The starting design is a 118-residue nanobody (VHH) that sits mainly against the strands of its target, a bacterial SnoaL-like protein. All structures and binding outcomes here come from computation, and none has been measured.

Target sequence: MNPTLERFKATFNELNADNLDRLDAVYAADVDFRDPVHALRGFDALRAYYRRLYAGVEACRFDYTDTVVQGGTAVVLWTMHLRHRRFRPGETLVLDGASHLGFGERVYRHHDYFDMGAFIYERVPVLGAVIRRIKSGL

Starting nanobody: QVQLVESGGGLVQAGGSLRLSCAASGSTSSISLFGWYRQAPGKQRDFLAVIKSSGSTIYADSVKGRFTISRDNAKNTAYLQMNSLKVEDTAVYYCAATTSANSEGSYWGQGTQVTVSS

The predicted pose of the binder on its target:
Amino acid sequence: MNPTLERFKATFNELNADNLDRLDAVYAADVDFRDPVHALRGFDALRAYYRRLYAGVEACRFDYTDTVVQGGTAVVLWTMHLRHRRFRPGETLVLDGASHLGFGERVYRHHDYFDMGAFIYERVPVLGAVIRRIKSGL
Amino acid sequence: QVQLVESGGGLVQAGGSLRLSCAASGSTSSISLFGWYRQAPGKQRDFLAVIKSSGSTIYADSVKGRFTISRDNAKNTAYLQMNSLKVEDTAVYYCAATTSANSEGSYWGQGTQVTVSS
């Protein structure tokens, strides 16, 4: 097991609105981050993004199923189980995805891709609504 | 313990199609995941698509809608159907696999060249 990948997985499974400073041990200062909604450069921007994203999160857990490693890159497959305080409260929202990472001692590139599955309309509105609330609260 | 051999590469005109195959041999009964990657000259190896034994797939945004990954579990073979090819798709294409016994270990093929001409 690669220790940088192990730290990445473990940190995201401990992460909540109150401990986002733990991401400092995961990412390089100049990290290149992208997901379906945003492209960001630098750890300060990424931490600010995650602070906004996690503000309404009650629980977020990742089941890591497979990891394809090549040199200093990896594709990490996961299933995210999310409960959100304000959007569809009381419901566990499930999203399949992958993180394509570039890393050395720290992650310097993180691109997220996700698979919406058979219930794509339900999951897409949830993710979009969370993102829009973050943007509007700026 | 798992060997992967890619085939189906070659020269194709822009707008054309190719189908790549990845035949697995050796200790193949527990292959949980196949993936396709590519590497253009001077660039890092880039993720394209993965497929689980269940048939569930994830695609990179750059190829979504143009490329389709599939697998035949009986033949221990994965495929990549590439449509609407562009010159920027020119690269060496690599197959990867993981197993249920070693979901963190990766097996790689030697690669097959795809060249898309204008």

Residues are numbered sequentially along each chain, not by an antibody scheme. The binder's L33, V50 and K52 gather around target L77, while its Y37, S106 and W108 surround target V68. Binder F47 and I58 both rest on target Y113. Among the polar contacts, binder S32 and T98 hydrogen-bond to target D66, the backbone of binder S103 pairs with that of target T67, and binder E104 forms a salt bridge with target K9. Each mutant is built on and compared with the incumbent, the best design so far.

## S106→W

What happens when the small S106 in CDR3 becomes tryptophan?

Prediction: The mutant binds far more weakly. Serine lies against target V68, whereas the tryptophan mutant has no reliable modelled pose. The large ring probably lacks room here. The starting design remains the incumbent.

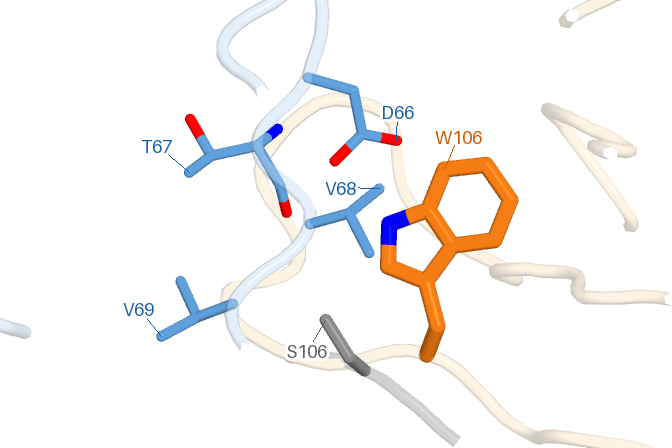
S106→W near target D66, T67, V68 and V69, with the old side chain gray, the new one orange and target residues blue. The close-ups each come from a single predicted structure, whose polar contacts are dashed; the description keeps to bonds found in a majority of the models.

## A96→R

How does arginine fare in place of A96, at the base of CDR3?

Prediction: It strongly destabilizes the complex and is dropped. Alanine only grazes target V68, and with arginine the nanobody cannot be placed with confidence. A long, charged side chain is likely hard to accommodate beside that nonpolar valine.

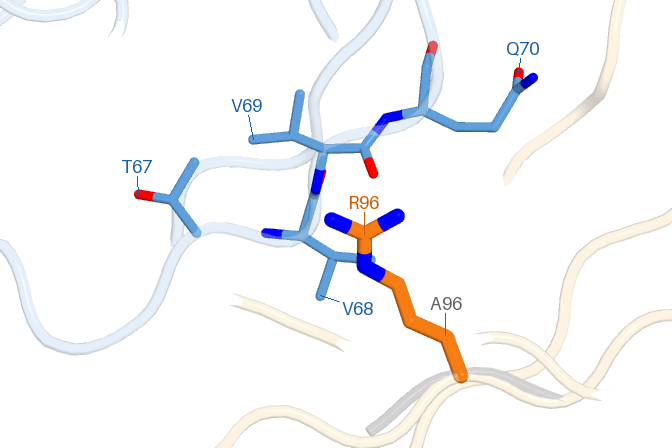
A96→R laid onto the earlier design's pose, with target T67, V68, V69 and Q70.

## A96→T

What does threonine do at the same position?

Prediction: This mutant binds more tightly and becomes the incumbent. Alanine's glancing contact with target V68 turns into real packing, which suggests that a short, branched side chain fills a small gap.

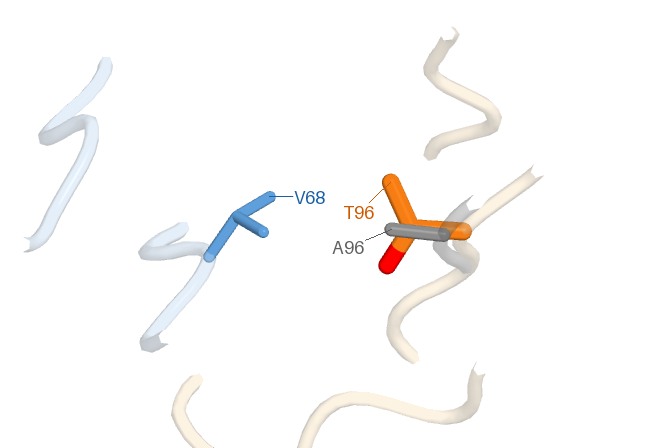
A96→T beside target V68.

## K52→E

What follows from reversing the charge of K52 in CDR2?

Prediction: Binding is much weaker, so lysine stays. It lies against target L77, while the glutamate mutant finds no dependable pose. Repulsion from the target's nearby D66 and D96 is a plausible cause.

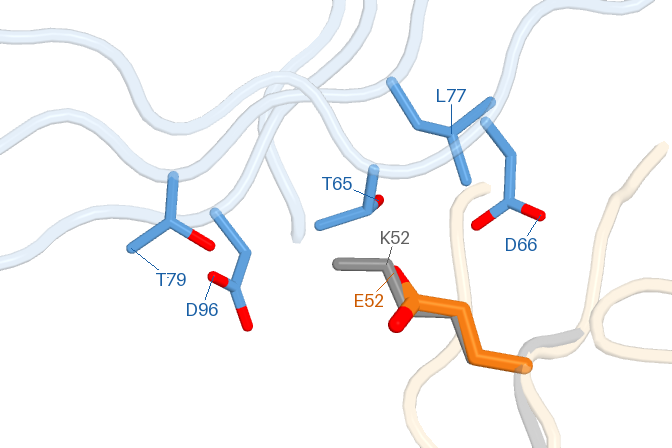
K52→E superimposed on the earlier design's pose, with target T65, D66, L77, T79 and D96.

## E104→K

How does the complex respond when E104 in CDR3 becomes lysine?

Prediction: It is greatly destabilized, and the incumbent holds. Glutamate pairs with target K9 and rests on target T67, whereas lysine contacts target M1 instead. The hydrogen bonds from binder T98 to target D66 and binder S103 to target T67 also disappear, perhaps because K9 repels the lysine and displaces the loop.

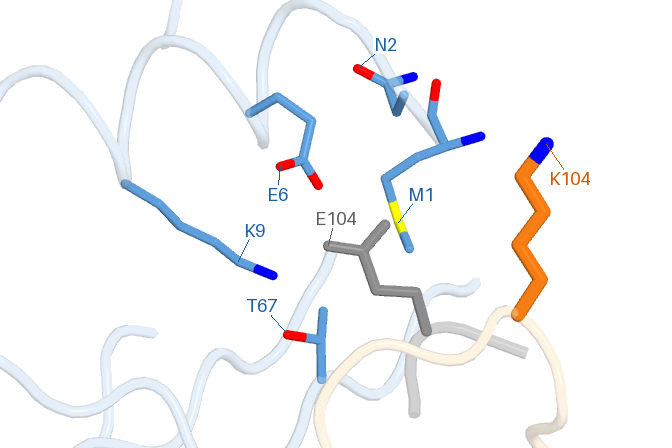
E104→K with target M1, N2, E6, K9 and T67.

## S56→I

What is the effect of replacing the polar S56 in CDR2 with isoleucine?

Prediction: The substitution stabilizes the complex and joins A96→T in the incumbent. Serine only brushes target D96 and D115, while isoleucine packs against D96. The added contact apparently outweighs two losses in CDR3: the S103 backbone bond to target T67 and the E104 salt bridge to target K9.

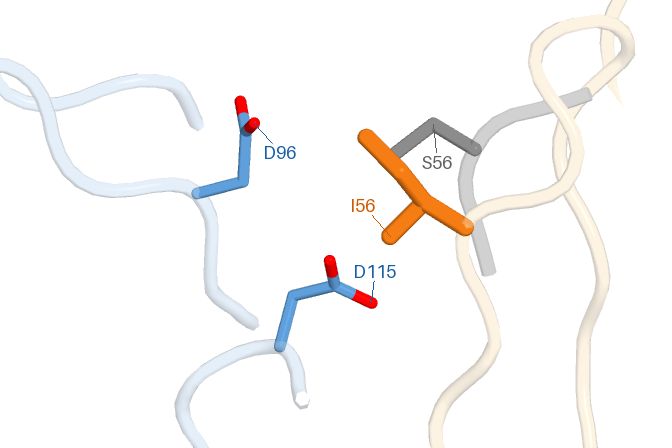
S56→I beside target D96 and D115.

## L33→K

What if L33 in CDR1 becomes lysine?

Prediction: The nanobody binds far more weakly, and leucine is retained. Leucine sits against target D66 and L77, but the mutant has no trustworthy pose. Although lysine could in principle pair with D66, putting a charge into this largely nonpolar patch probably costs too much.

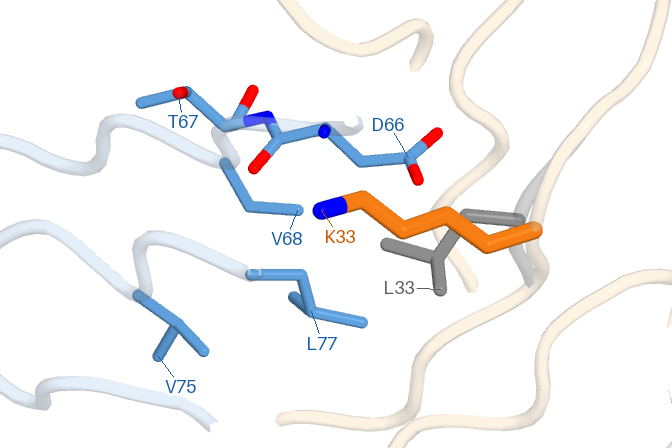
L33→K laid onto the earlier design's pose, with target D66, T67, V68, V75 and L77.

## S32→D

How does aspartate compare with serine at position 32 in CDR1?

Prediction: Binding is about the same, and the incumbent stays. Serine's hydrogen bond to target D66 gives way to two negative charges close together. Meanwhile, binder S103 regains its backbone bond to target T67 and binder E104 its salt bridge to target K9, which may offset the repulsion.

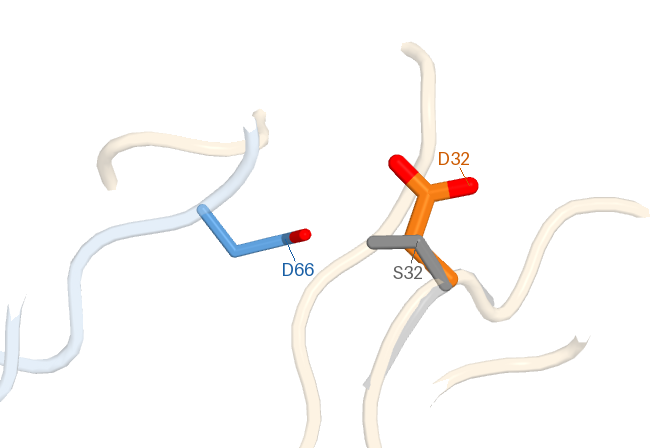
S32→D beside target D66.

## T57→P/S106→T

What comes of pairing a proline at CDR2 position 57 with a threonine at CDR3 position 106?

Prediction: Together they sharply destabilize the complex, and neither is kept. Position 57 has no lasting target contact in either form. At 106, serine skims target V68 and V69, and threonine adds only a faint touch on target T67.

Elsewhere, the binder loses the hydrogen bonds from K52 to target T65 and from T98 to target D66, along with I56's packing against target D96. Proline may distort CDR2, or threonine may shift CDR3, but their effects cannot be separated.

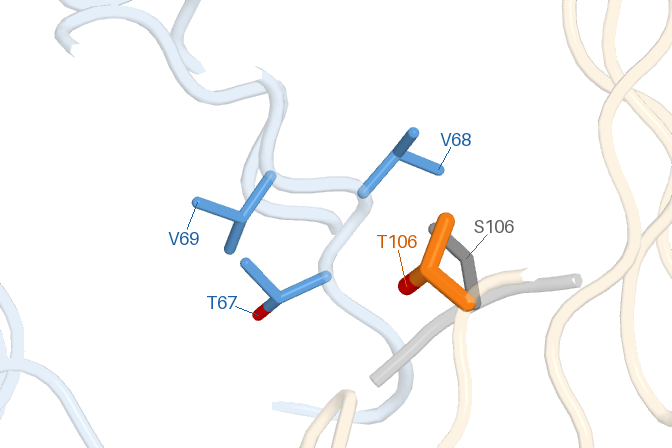
S106→T with target T67, V68 and V69.

## E104→D

What does shortening E104 to aspartate do?

Prediction: Stability is essentially unchanged, so glutamate remains. In the incumbent it rests on target M1 and hydrogen-bonds to that residue's backbone. Aspartate instead forms a salt bridge with target K9 and a hydrogen bond with target T67, and binder S103 recovers its backbone bond. The aspartate also lies near the negative target E6, which may cancel those gains.

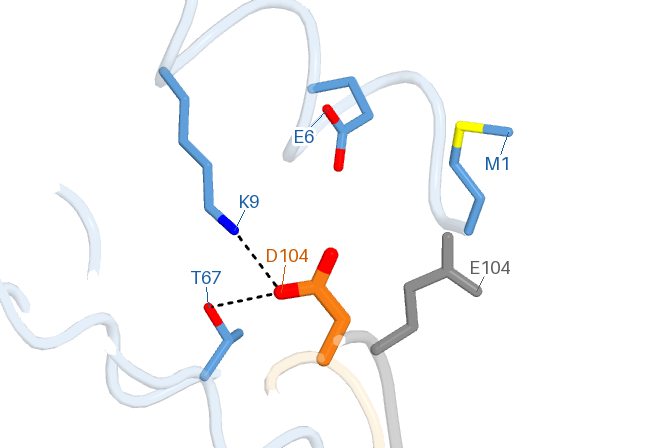
E104→D with target M1, E6, K9 and T67.

## K52→N

How does neutral asparagine fare in place of K52?

Prediction: This mutant binds much more weakly and is set aside. In the incumbent, lysine hydrogen-bonds to target T65 and lies along both T65 and L77. Asparagine scarcely reaches target D66. Taken with K52→E, this suggests that the position needs lysine's length, its positive charge or both.

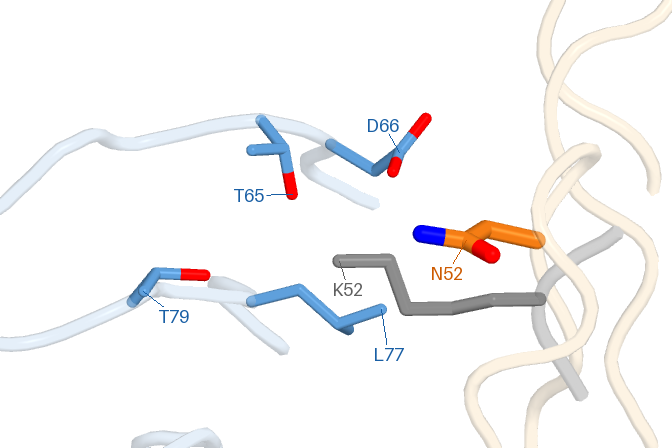
K52→N with target T65, D66, L77 and T79.

## I56→T

What happens when I56 becomes the smaller, more polar threonine?

Prediction: Binding holds about level, and isoleucine stays. Packing against target D96 fades to a light touch, while the binder's S103 backbone bond to target T67 and E104 salt bridge to target K9 return. The two sets of contacts may roughly balance here.

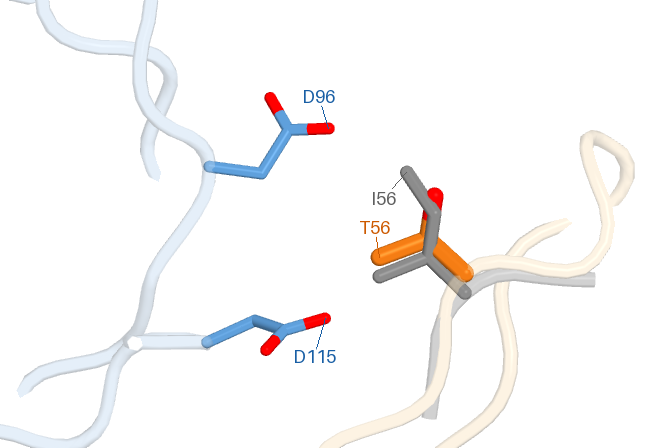
I56→T beside target D96 and D115.

## V50→A

What is the result of trimming V50 in CDR2 to alanine?

Prediction: The complex is far less stable, so valine is kept. Valine presses against target L77, which alanine hardly reaches. Binder I58 also loses its packing against target A98 and Y113, while binder A60 gains contact with Y113. Removing two methyl groups seems to leave a gap that unsettles the neighboring interface.

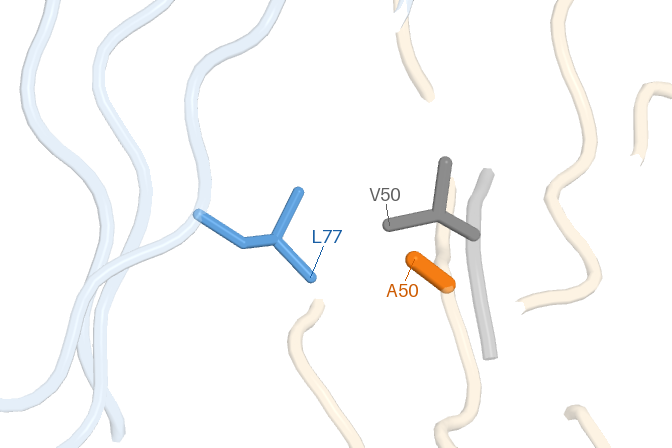
V50→A beside target L77.

## S53→D/G105→L

What do aspartate at CDR2 position 53 and leucine at CDR3 position 105 do together?

Prediction: The double mutant binds more tightly and takes over as the incumbent. Neither position holds a steady target contact before or after, so direct contacts do not explain the gain.

Their neighbors do change. Binder K52 trades its hydrogen bond to target T65 for a salt bridge with target D66, and binder S103 now bonds to the backbone of T65 and packs against D66. The substitutions may reshape the loops, but neither can be credited alone.

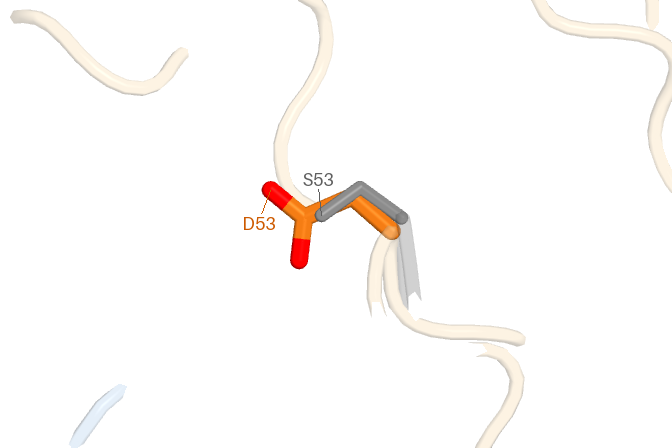
S53→D, with no target residue close enough to be drawn.

## S32→A

What changes when S32 becomes alanine, which has no hydroxyl?

Prediction: The mutant binds more weakly, and serine stays. The hydrogen bond to target D66 is replaced by a faint contact. Binder K52 regains its bond to target T65, but this apparently does not make up for the missing hydroxyl.

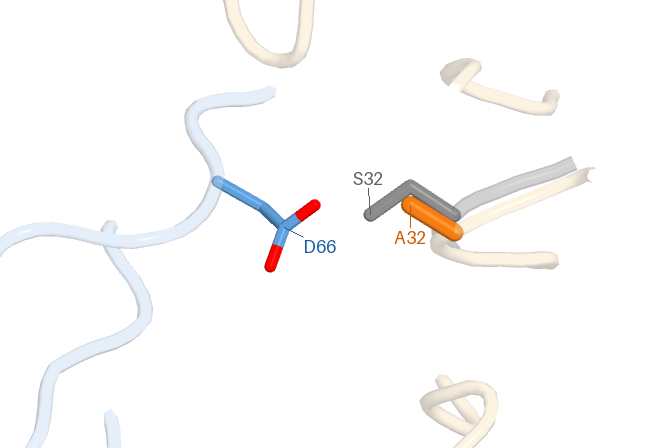
S32→A beside target D66.

## The resulting design

Which design comes out best overall?

It is A96→T/S56→I/S53→D/G105→L, which is predicted to bind far more tightly than the starting nanobody, with a confidently modelled interface.

Final nanobody: QVQLVESGGGLVQAGGSLRLSCAASGSTSSISLFGWYRQAPGKQRDFLAVIKDSGITIYADSVKGRFTISRDNAKNTAYLQMNSLKVEDTAVYYCTATTSANSELSYWGQGTQVTVSS

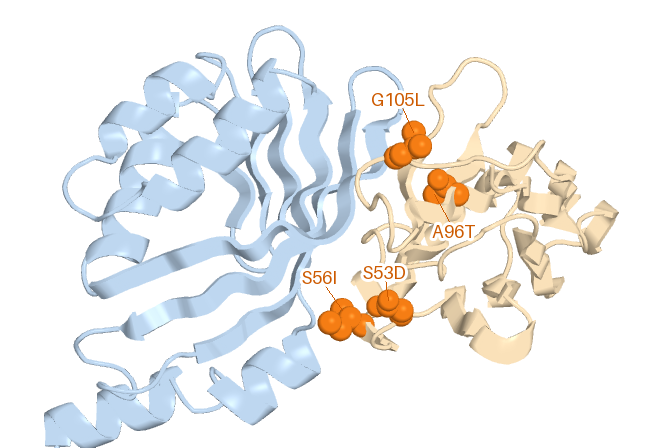
The whole final complex, with the target pale blue, the binder pale orange and the side chains that differ from the start as orange spheres.

## What does this target want from a binder?

The predictions favor close, well-sized packing around target L77 and V68. At L77, they prefer the binder's nonpolar L33 and V50 to a charge at 33 or a smaller side chain at 50. At V68, binder position 96 does better with threonine than with alanine or arginine, and position 106 with serine rather than tryptophan. Beside target D96, binder position 56 favors a branched side chain: isoleucine improves on serine, and threonine does about as well as isoleucine. Binder Y37, R45, F47, I58 and W108 pack against the target in both the starting and final models, though no substitution tests them.

Around target D66, the predictions favor hydrogen-bond donors and a long, positive side chain, supplied by binder S32, the untested T98, and K52. Alanine at 32 is disfavored, although aspartate is tolerated, and glutamate and asparagine at 52 are strongly disfavored. Near target K9, binder position 104 accepts either acidic residue but not lysine, even though the salt bridge itself comes and goes.

The models also favor D53 and L105 as a pair in the binder, so loop positions without target contacts deserve attention. The clearest changes to avoid are bulky side chains beside target V68, lost packing at target L77, and charge reversal at binder position 52 or 104.